# Designing a minibinder against the strand edges of a DUF4352 protein

An exposed β-strand edge offers backbone hydrogen bonds that water can already satisfy. A binder must replace that water with a well-aligned strand of its own while accommodating the surrounding side chains, both charged and nonpolar. Our target, a DUF4352 domain-containing protein from Halobacteria, poses this problem along two edges. Every structure and outcome here is computed, and none is measured in a laboratory.

Target sequence: MHRRRVLGSVAGGLGMLLAGCGGSTVSGAVVSNDTPLSIAFEHAIQGTPSGTRLLVDVTAENTGSEPVTPDGEVPKLSCTFLDGAGRTLHRSGVQPVEPIAAGDSVAFQFQLGTQVSDVTRYELVGELVQEQD

Starting 72-residue binder: EKSISFSFNLKDRENYEVKLSKGKKPVEVRVSFDGDILTVRVLPISPSDSKIKSIIVAVDGDNVTVTVIFAQ

Binder strand 4 pairs with target Gly93, Gln95 and Val97, while binder strand 5 pairs with target Ala107, Gln109, Gln111 and Gly113. Each mutant is made from, and compared with, the best design so far, called the parent. Residues belong to the binder unless marked as the target's.

## Ala58Asp and Val59Ile

In strand 5, Ala58 rests against target Gln111, and Val59 against target His90 and Leu112. With both replaced, predicted binding is essentially unchanged, and the parent stays. Asp58 adds a salt bridge to target Arg53 and Ile59 keeps valine's contacts, but Gly61 loses its backbone hydrogen bond to target Thr114. Gain and loss may cancel, or both may matter little.

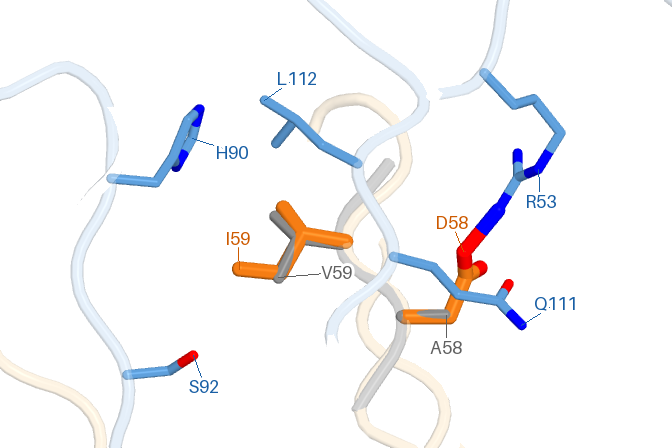
Val59Ile and Ala58Asp near target Arg53, His90 and Leu112, with old side chains gray, new ones orange and target residues blue. The close-ups each come from a single predicted structure, whose polar contacts are dashed; the text counts only contacts that most of the models share.

## Lys25Leu and Ile37Leu

Lys25 in strand 3 has no stable target contact, while Ile37 in strand 4 touches target Arg91. This mutant ranks higher and becomes the parent. Leu37 reaches target Ser92 as well, perhaps because leucine branches farther from the backbone. Leu25 stays off the interface but could contribute through the fold.

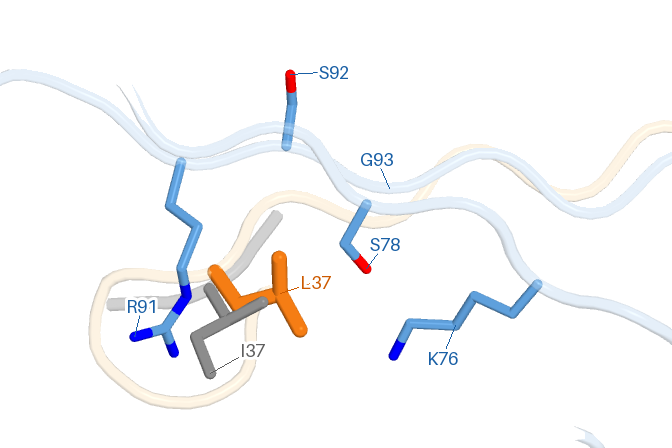
Ile37Leu beside target Lys76, Arg91 and Ser92.

## Leu37Ile and Ile55Val

Leu37 contacts target Arg91 and Ser92, and Ile55 in strand 5 nestles among target Val94, Pro96 and Phe108. Predicted binding is weaker. Ile37 gives up target Ser92, and Val55 keeps its backbone pairing but loses target Pro96 and Phe108. Valine probably underfills this hydrophobic patch, although the reversion may share the cost.

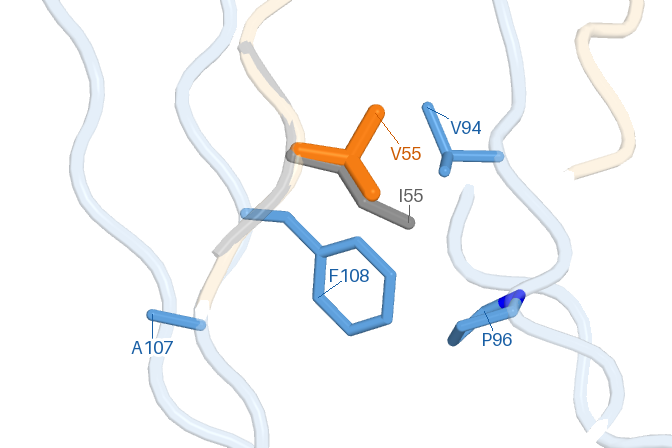
Ile55Val among target Val94, Pro96 and Phe108.

## Asp36Tyr and Thr39Tyr

Loop residue Asp36 grazes target Arg91, and Thr39 in strand 4 leans on target Lys76. The pair is computed to be unfavorable. Neither tyrosine finds a stable partner, and the binder shifts: Val18 and Leu20 pair with the target edge, while Leu37 and Leu38 release target Arg91. The rings may be too bulky for the original arrangement.

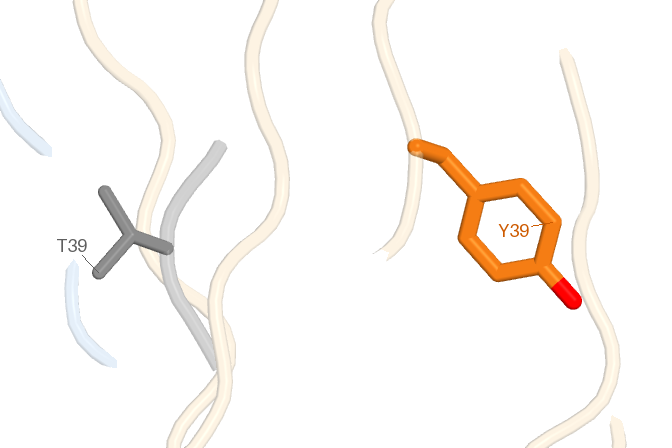
Thr39Tyr, with the old binder superimposed on the new pose.

## Lys2Ile, Leu43Lys and Val59Ala

Lys2 in strand 1 lies off the interface, Leu43 in strand 4 touches target Val97, and Val59 meets target His90 and Leu112. The mutant is expected to be a stronger binder and is carried forward. Lys43 retains the packing and adds a salt bridge to target Glu131. Ala59 loses target Leu112, Ile2 makes no lasting contact, and Ile52 gains target Pro96. The charge pair may help, but its effect is not isolated.

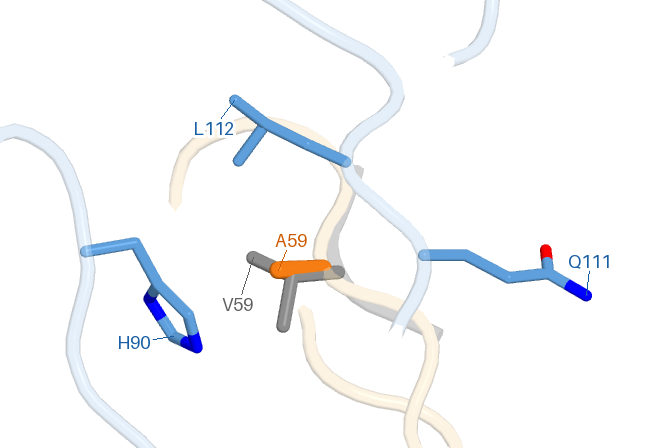
Val59Ala near target His90, Gln111 and Leu112.

## Ala58Asp and Ala59Val

These alanines touch target Gln111 and His90, respectively. The mutant ranks level with the parent, which is retained. Asp58 again bridges to target Arg53, and Val59 recovers target Leu112. An exposed salt bridge may only just repay the cost of stripping water from its charges.

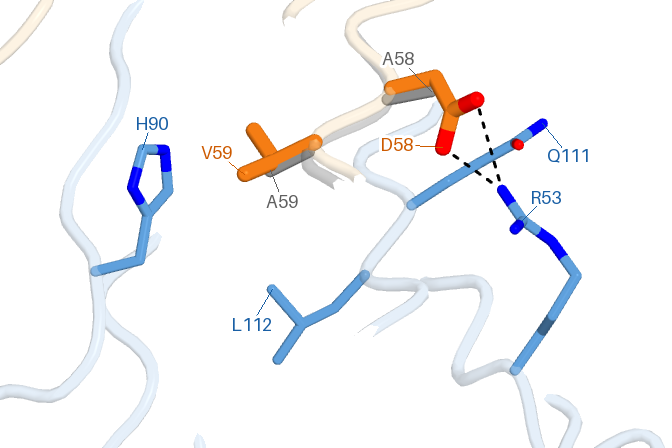
Ala59Val and Ala58Asp beside target Arg53, His90 and Leu112.

## Leu37Gln, Val40Met and Asp60Gln

Leu37 lies against target Arg91 and Ser92, Val40 pairs with target Gly93 and Gln95, and Asp60 in strand 5 forms a salt bridge with target Arg53. Predicted binding hardly moves, so the parent stays. Gln37 adds hydrogen bonds to target Lys76 and Ser78, Met40 preserves the pairing, and Gln60 trades the bridge for a hydrogen bond to the backbone of target Gly113. The bridge appears replaceable in this combination.

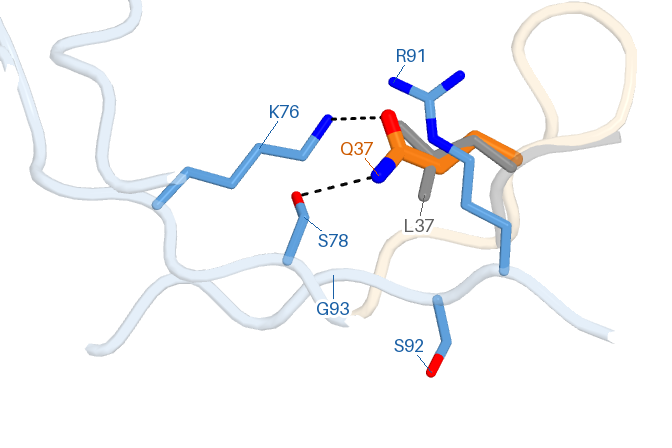
Leu37Gln near target Lys76, Ser78 and Arg91.

## Thr39Met and Lys53Asn

Thr39 contacts target Lys76 and Gln95, while Lys53 in strand 5 pairs with target Ala107. The substitutions are computed to be neutral and are not kept. Met39 lies against target Lys76 and Gly93, plausibly an even exchange. Asn53 maintains the pairing, which uses only backbone atoms.

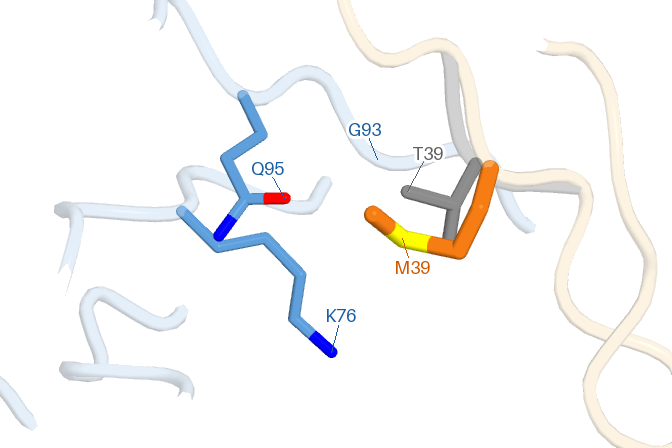
Thr39Met beside target Lys76, Gly93 and Gln95.

## Phe6Glu and Leu10Val

Phe6 in strand 1 has no persistent target partner, and loop residue Leu10 only brushes target His90. Predicted binding is stronger, making this the new parent. Neither new residue engages the target, and Ile52 loses its contact with target Pro96. The contacts do not explain the gain.

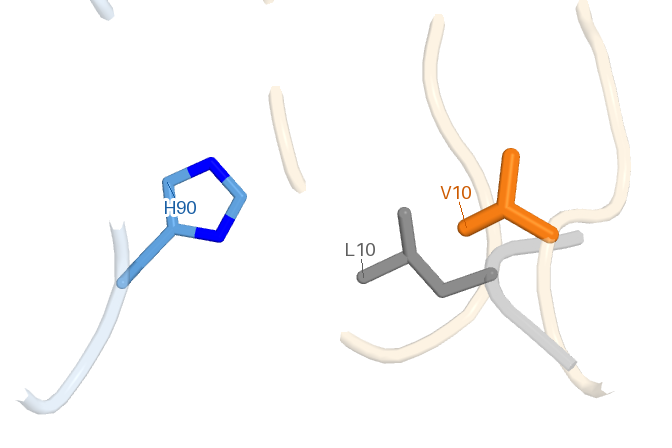
Leu10Val near target His90.

## Ile52His, Ser54Val and Val57Tyr

Ile52, in the loop before strand 5, holds target Glu98 through packing and a backbone hydrogen bond. Ser54 touches target Ala107, and Val57 touches target Val94 while pairing with target Gln109 and Gln111. This mutant ranks far lower. It cannot be placed reliably on the target, so its contacts are unknown. Crowding by tyrosine is one possibility, but any of the substitutions could be responsible.

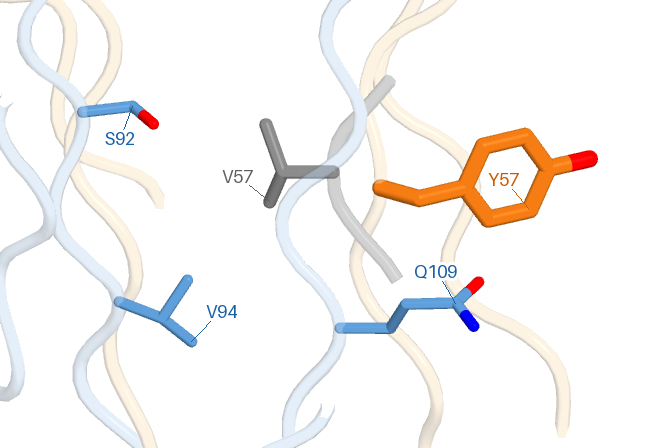
Val57Tyr overlaid on the parent's pose, near target Ser92, Val94 and Gln109.

## Lys53Phe and Ser54Leu

Both original residues meet target Ala107, Lys53 through its backbone and Ser54 by packing. The result is expected to be a weaker binder. Leu54 gains target Phe108, but Phe53 loses the backbone pairing and Ile52 loses its hydrogen bond to target Glu98. The bulky side chains may pry up the start of strand 5.

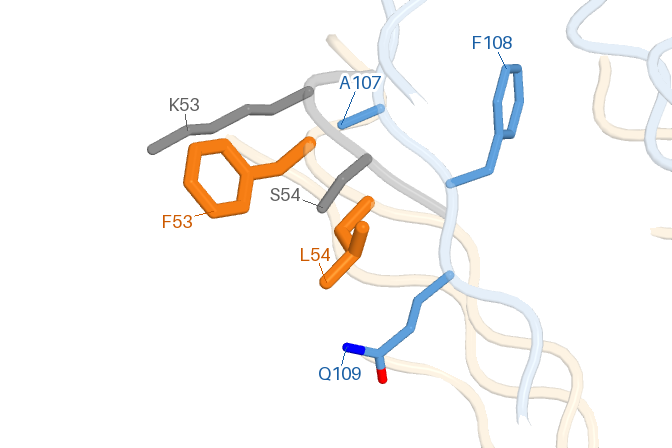
Ser54Leu and Lys53Phe along target Ala107, Phe108 and Gln109.

## Tyr16Arg and Ser32Thr

Neither Tyr16 in strand 2 nor Ser32 in strand 3 consistently touches the target. Replacing them is computed to be unfavorable. The new residues also stay off the interface, although Pro44 loses contact with target Glu98. The cause is unclear and may lie within the binder's fold.

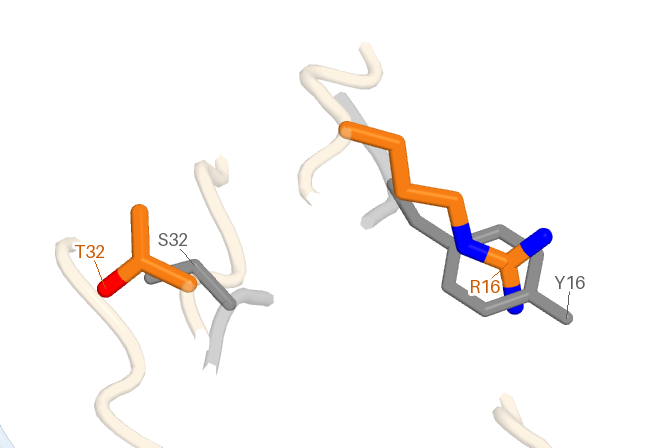
Tyr16Arg and Ser32Thr, with no target residue close enough to show.

## Ile52Thr and Asp60Asn

At opposite ends of strand 5, Ile52 holds target Glu98 and Asp60 bridges to target Arg53. Predicted binding is far weaker. The binder changes position, and neither replacement keeps a stable contact. Because losing the charge at position 60 is tolerated in the Gln60 mutant, Ile52Thr is the likelier cause, though it is not tested alone.

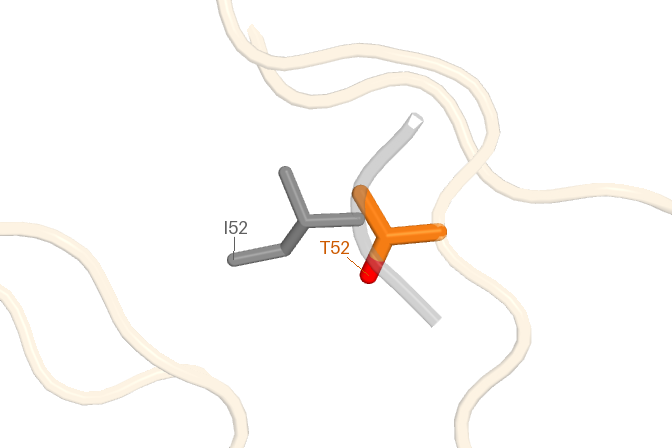
Ile52Thr, with the old binder superimposed on the new pose.

## Arg30Gly, Leu38Met and Asp60Ile

Arg30 in strand 3 and Asp60 form salt bridges with target Asp133 and Arg53, respectively. Leu38 in strand 4 pairs with target Arg91 and Gly93. The mutant ranks much lower. Both bridges disappear, although Ile60 still touches target Arg53. Met38 loses its pairing with target Arg91, and Arg41 leaves target Val97. These losses may add up, and a flexible glycine could also loosen the binder's sheet.

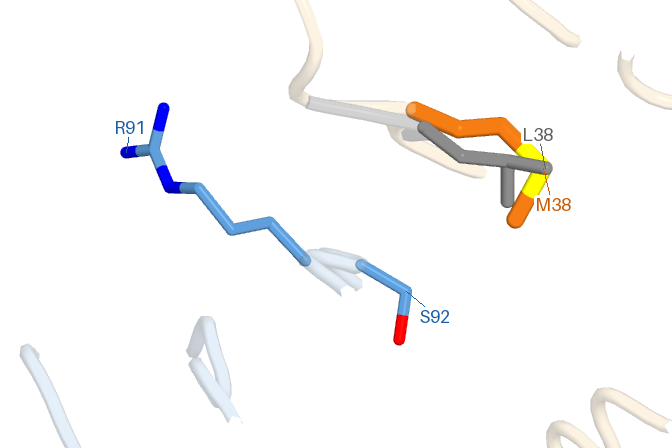
Leu38Met beside target Arg91 and Ser92.

## Ser5Thr, Pro26Glu and Asp62Asn

Ser5 in strand 1, Pro26 in strand 3 and loop residue Asp62 all lack stable target contacts. The combination is computed to be favorable and becomes the parent. The replacements lack such contacts too, so the interface offers no explanation. Threonine suits β-strands, and removing proline restores a backbone NH, so a steadier fold is possible.

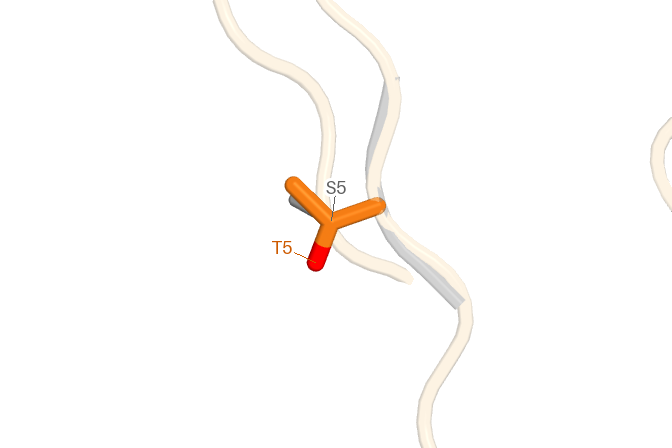
Ser5Thr, with no target residue near enough to draw.

## Leu37Asn and Arg41Lys

In this parent's strand 4, Leu37 touches target Lys76, Arg91 and Ser92, while Arg41 lies across target Gln95 and Val97 and bridges to target Glu131. Predicted binding is about the same, and the parent remains. Lys41 reproduces arginine's contacts, but Asn37 retains only target Arg91. Asp36 loses a salt bridge to target Arg91, and Thr39 leaves target Gln95. Leu38 picks up target Ser92, which may compensate.

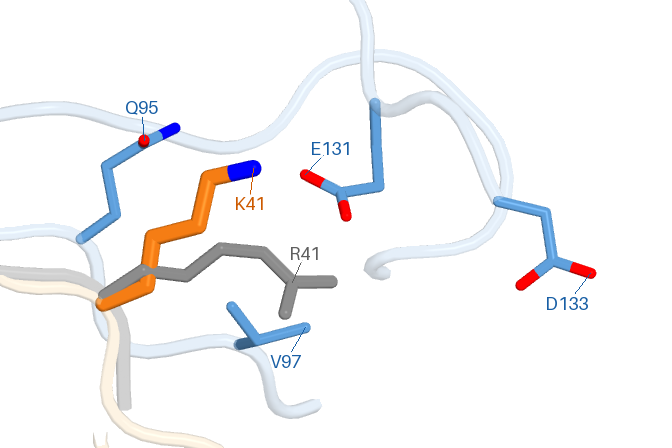
Arg41Lys near target Gln95, Val97 and Glu131.

## Leu38Gln, Thr39Tyr and Lys53Val

Leu38 and Lys53 each pair with a target edge, while Thr39 hydrogen-bonds to target Lys76 and touches target Gln95. This mutant ranks lower. Backbone pairing survives, but Tyr39 lies against target Lys76 and Gly93 without the hydrogen bond, and Leu37 loses target Lys76. Since the Met39 mutant manages without that bond, tyrosine's bulk or glutamine's polarity seems a likelier cause.

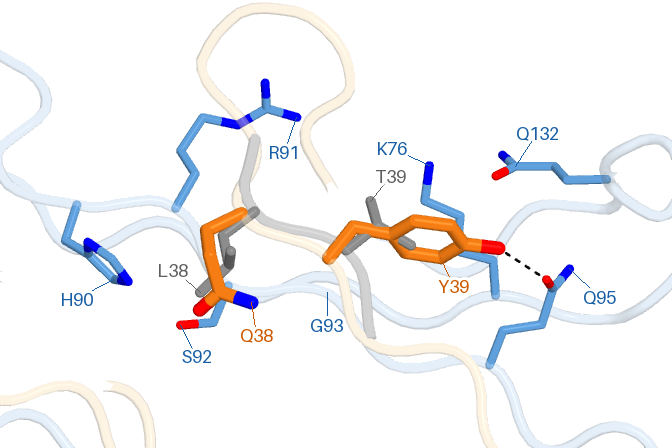
Thr39Tyr and Leu38Gln near target Lys76, Arg91 and Gly93.

## Val40Ile, Arg41Met and Ala59Glu

Val40 pairs with target Gly93 and Gln95, Arg41 contacts target Gln95, Val97 and Glu131, and Ala59 touches target His90. The computed effect is neutral, leaving the parent in place. Ile40 keeps the pairing, Met41 retains only target Val97, and Glu59 exchanges target His90 for a hydrogen bond to target Ser92. Leu38 also gains target Ser92, while Thr39 loses target Gln95. Intact strand pairing may explain the tolerance.

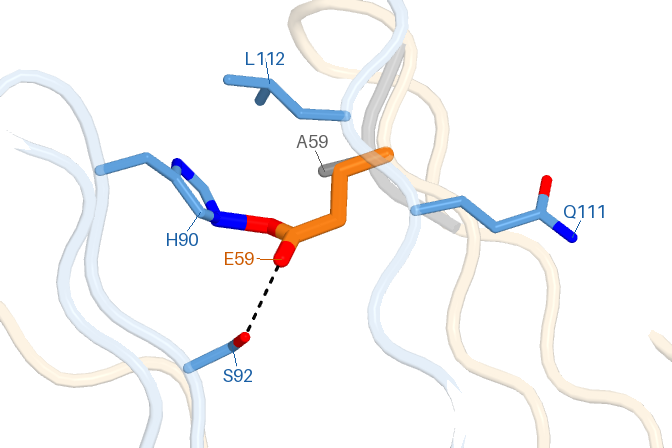
Ala59Glu beside target His90, Ser92 and Leu112.

## Arg41Met and Lys43Glu

Both residues rest on target Val97, and in this parent only Arg41 bridges to target Glu131. The mutant ranks alongside the parent and is not adopted. The bridge goes, but both replacements preserve the packing, and Leu38 gains target His90. The nonpolar stems of these side chains may matter more than their charges.

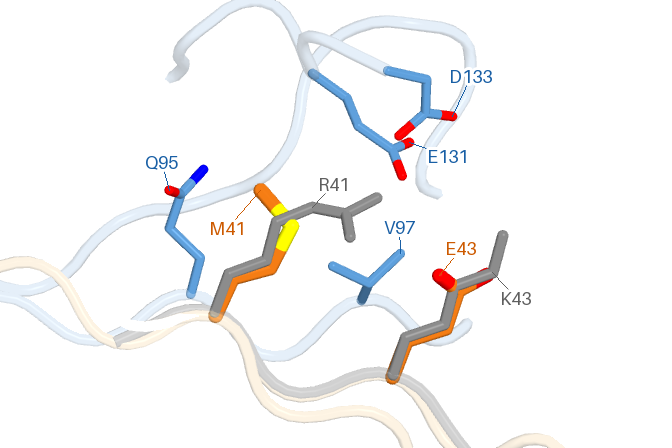
Arg41Met and Lys43Glu near target Val97, Glu131 and Asp133.

## The final design

The best design is the parent established by Ser5Thr, Pro26Glu and Asp62Asn. It also carries Lys2Ile, Phe6Glu, Leu10Val, Lys25Leu, Ile37Leu, Leu43Lys and Val59Ala. It ranks far higher than the start, and its interface is modelled with confidence.

Final sequence: EISITESFNVKDRENYEVKLSKGKLEVEVRVSFDGDLLTVRVKPISPSDSKIKSIIVAADGNNVTVTVIFAQ

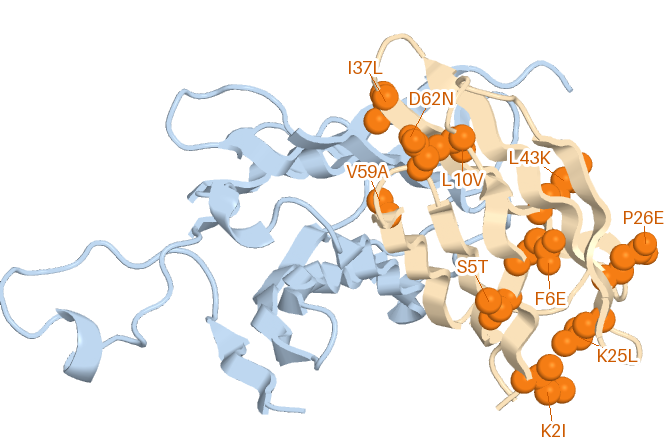
The final complex, with the target pale blue, the binder pale orange and side chains that differ from the start as orange spheres.

## What this target wants from a binder

The predictions favor unbroken backbone pairing along both target edges, through binder positions 38, 40 and 42 and positions 53, 55, 57 and 59. Side-chain preferences are inferences, because every mutant combines substitutions.

The favored nonpolar set has Ile55 against target Val94, Pro96 and Phe108, a compact Val57 beside it, Ile52 against target Glu98, and Leu38 in strand 4. Leucine suits position 37, although glutamine and asparagine are tolerated, and position 39 accepts threonine or methionine beside target Lys76. Positions 41 and 43 take long side chains of varied charge over target Val97, while positions 40 and 59 are permissive.

The predictions argue against shortening Ile55, polar replacements at 38 or 52, tyrosine at 39 or 57, bulky hydrophobic residues at 53 and 54 together, and glycine at 30. An extra surface salt bridge brings no dependable predicted gain. Some favorable substitutions lie outside the interface, so the scaffold that holds the pairing strands deserves attention too.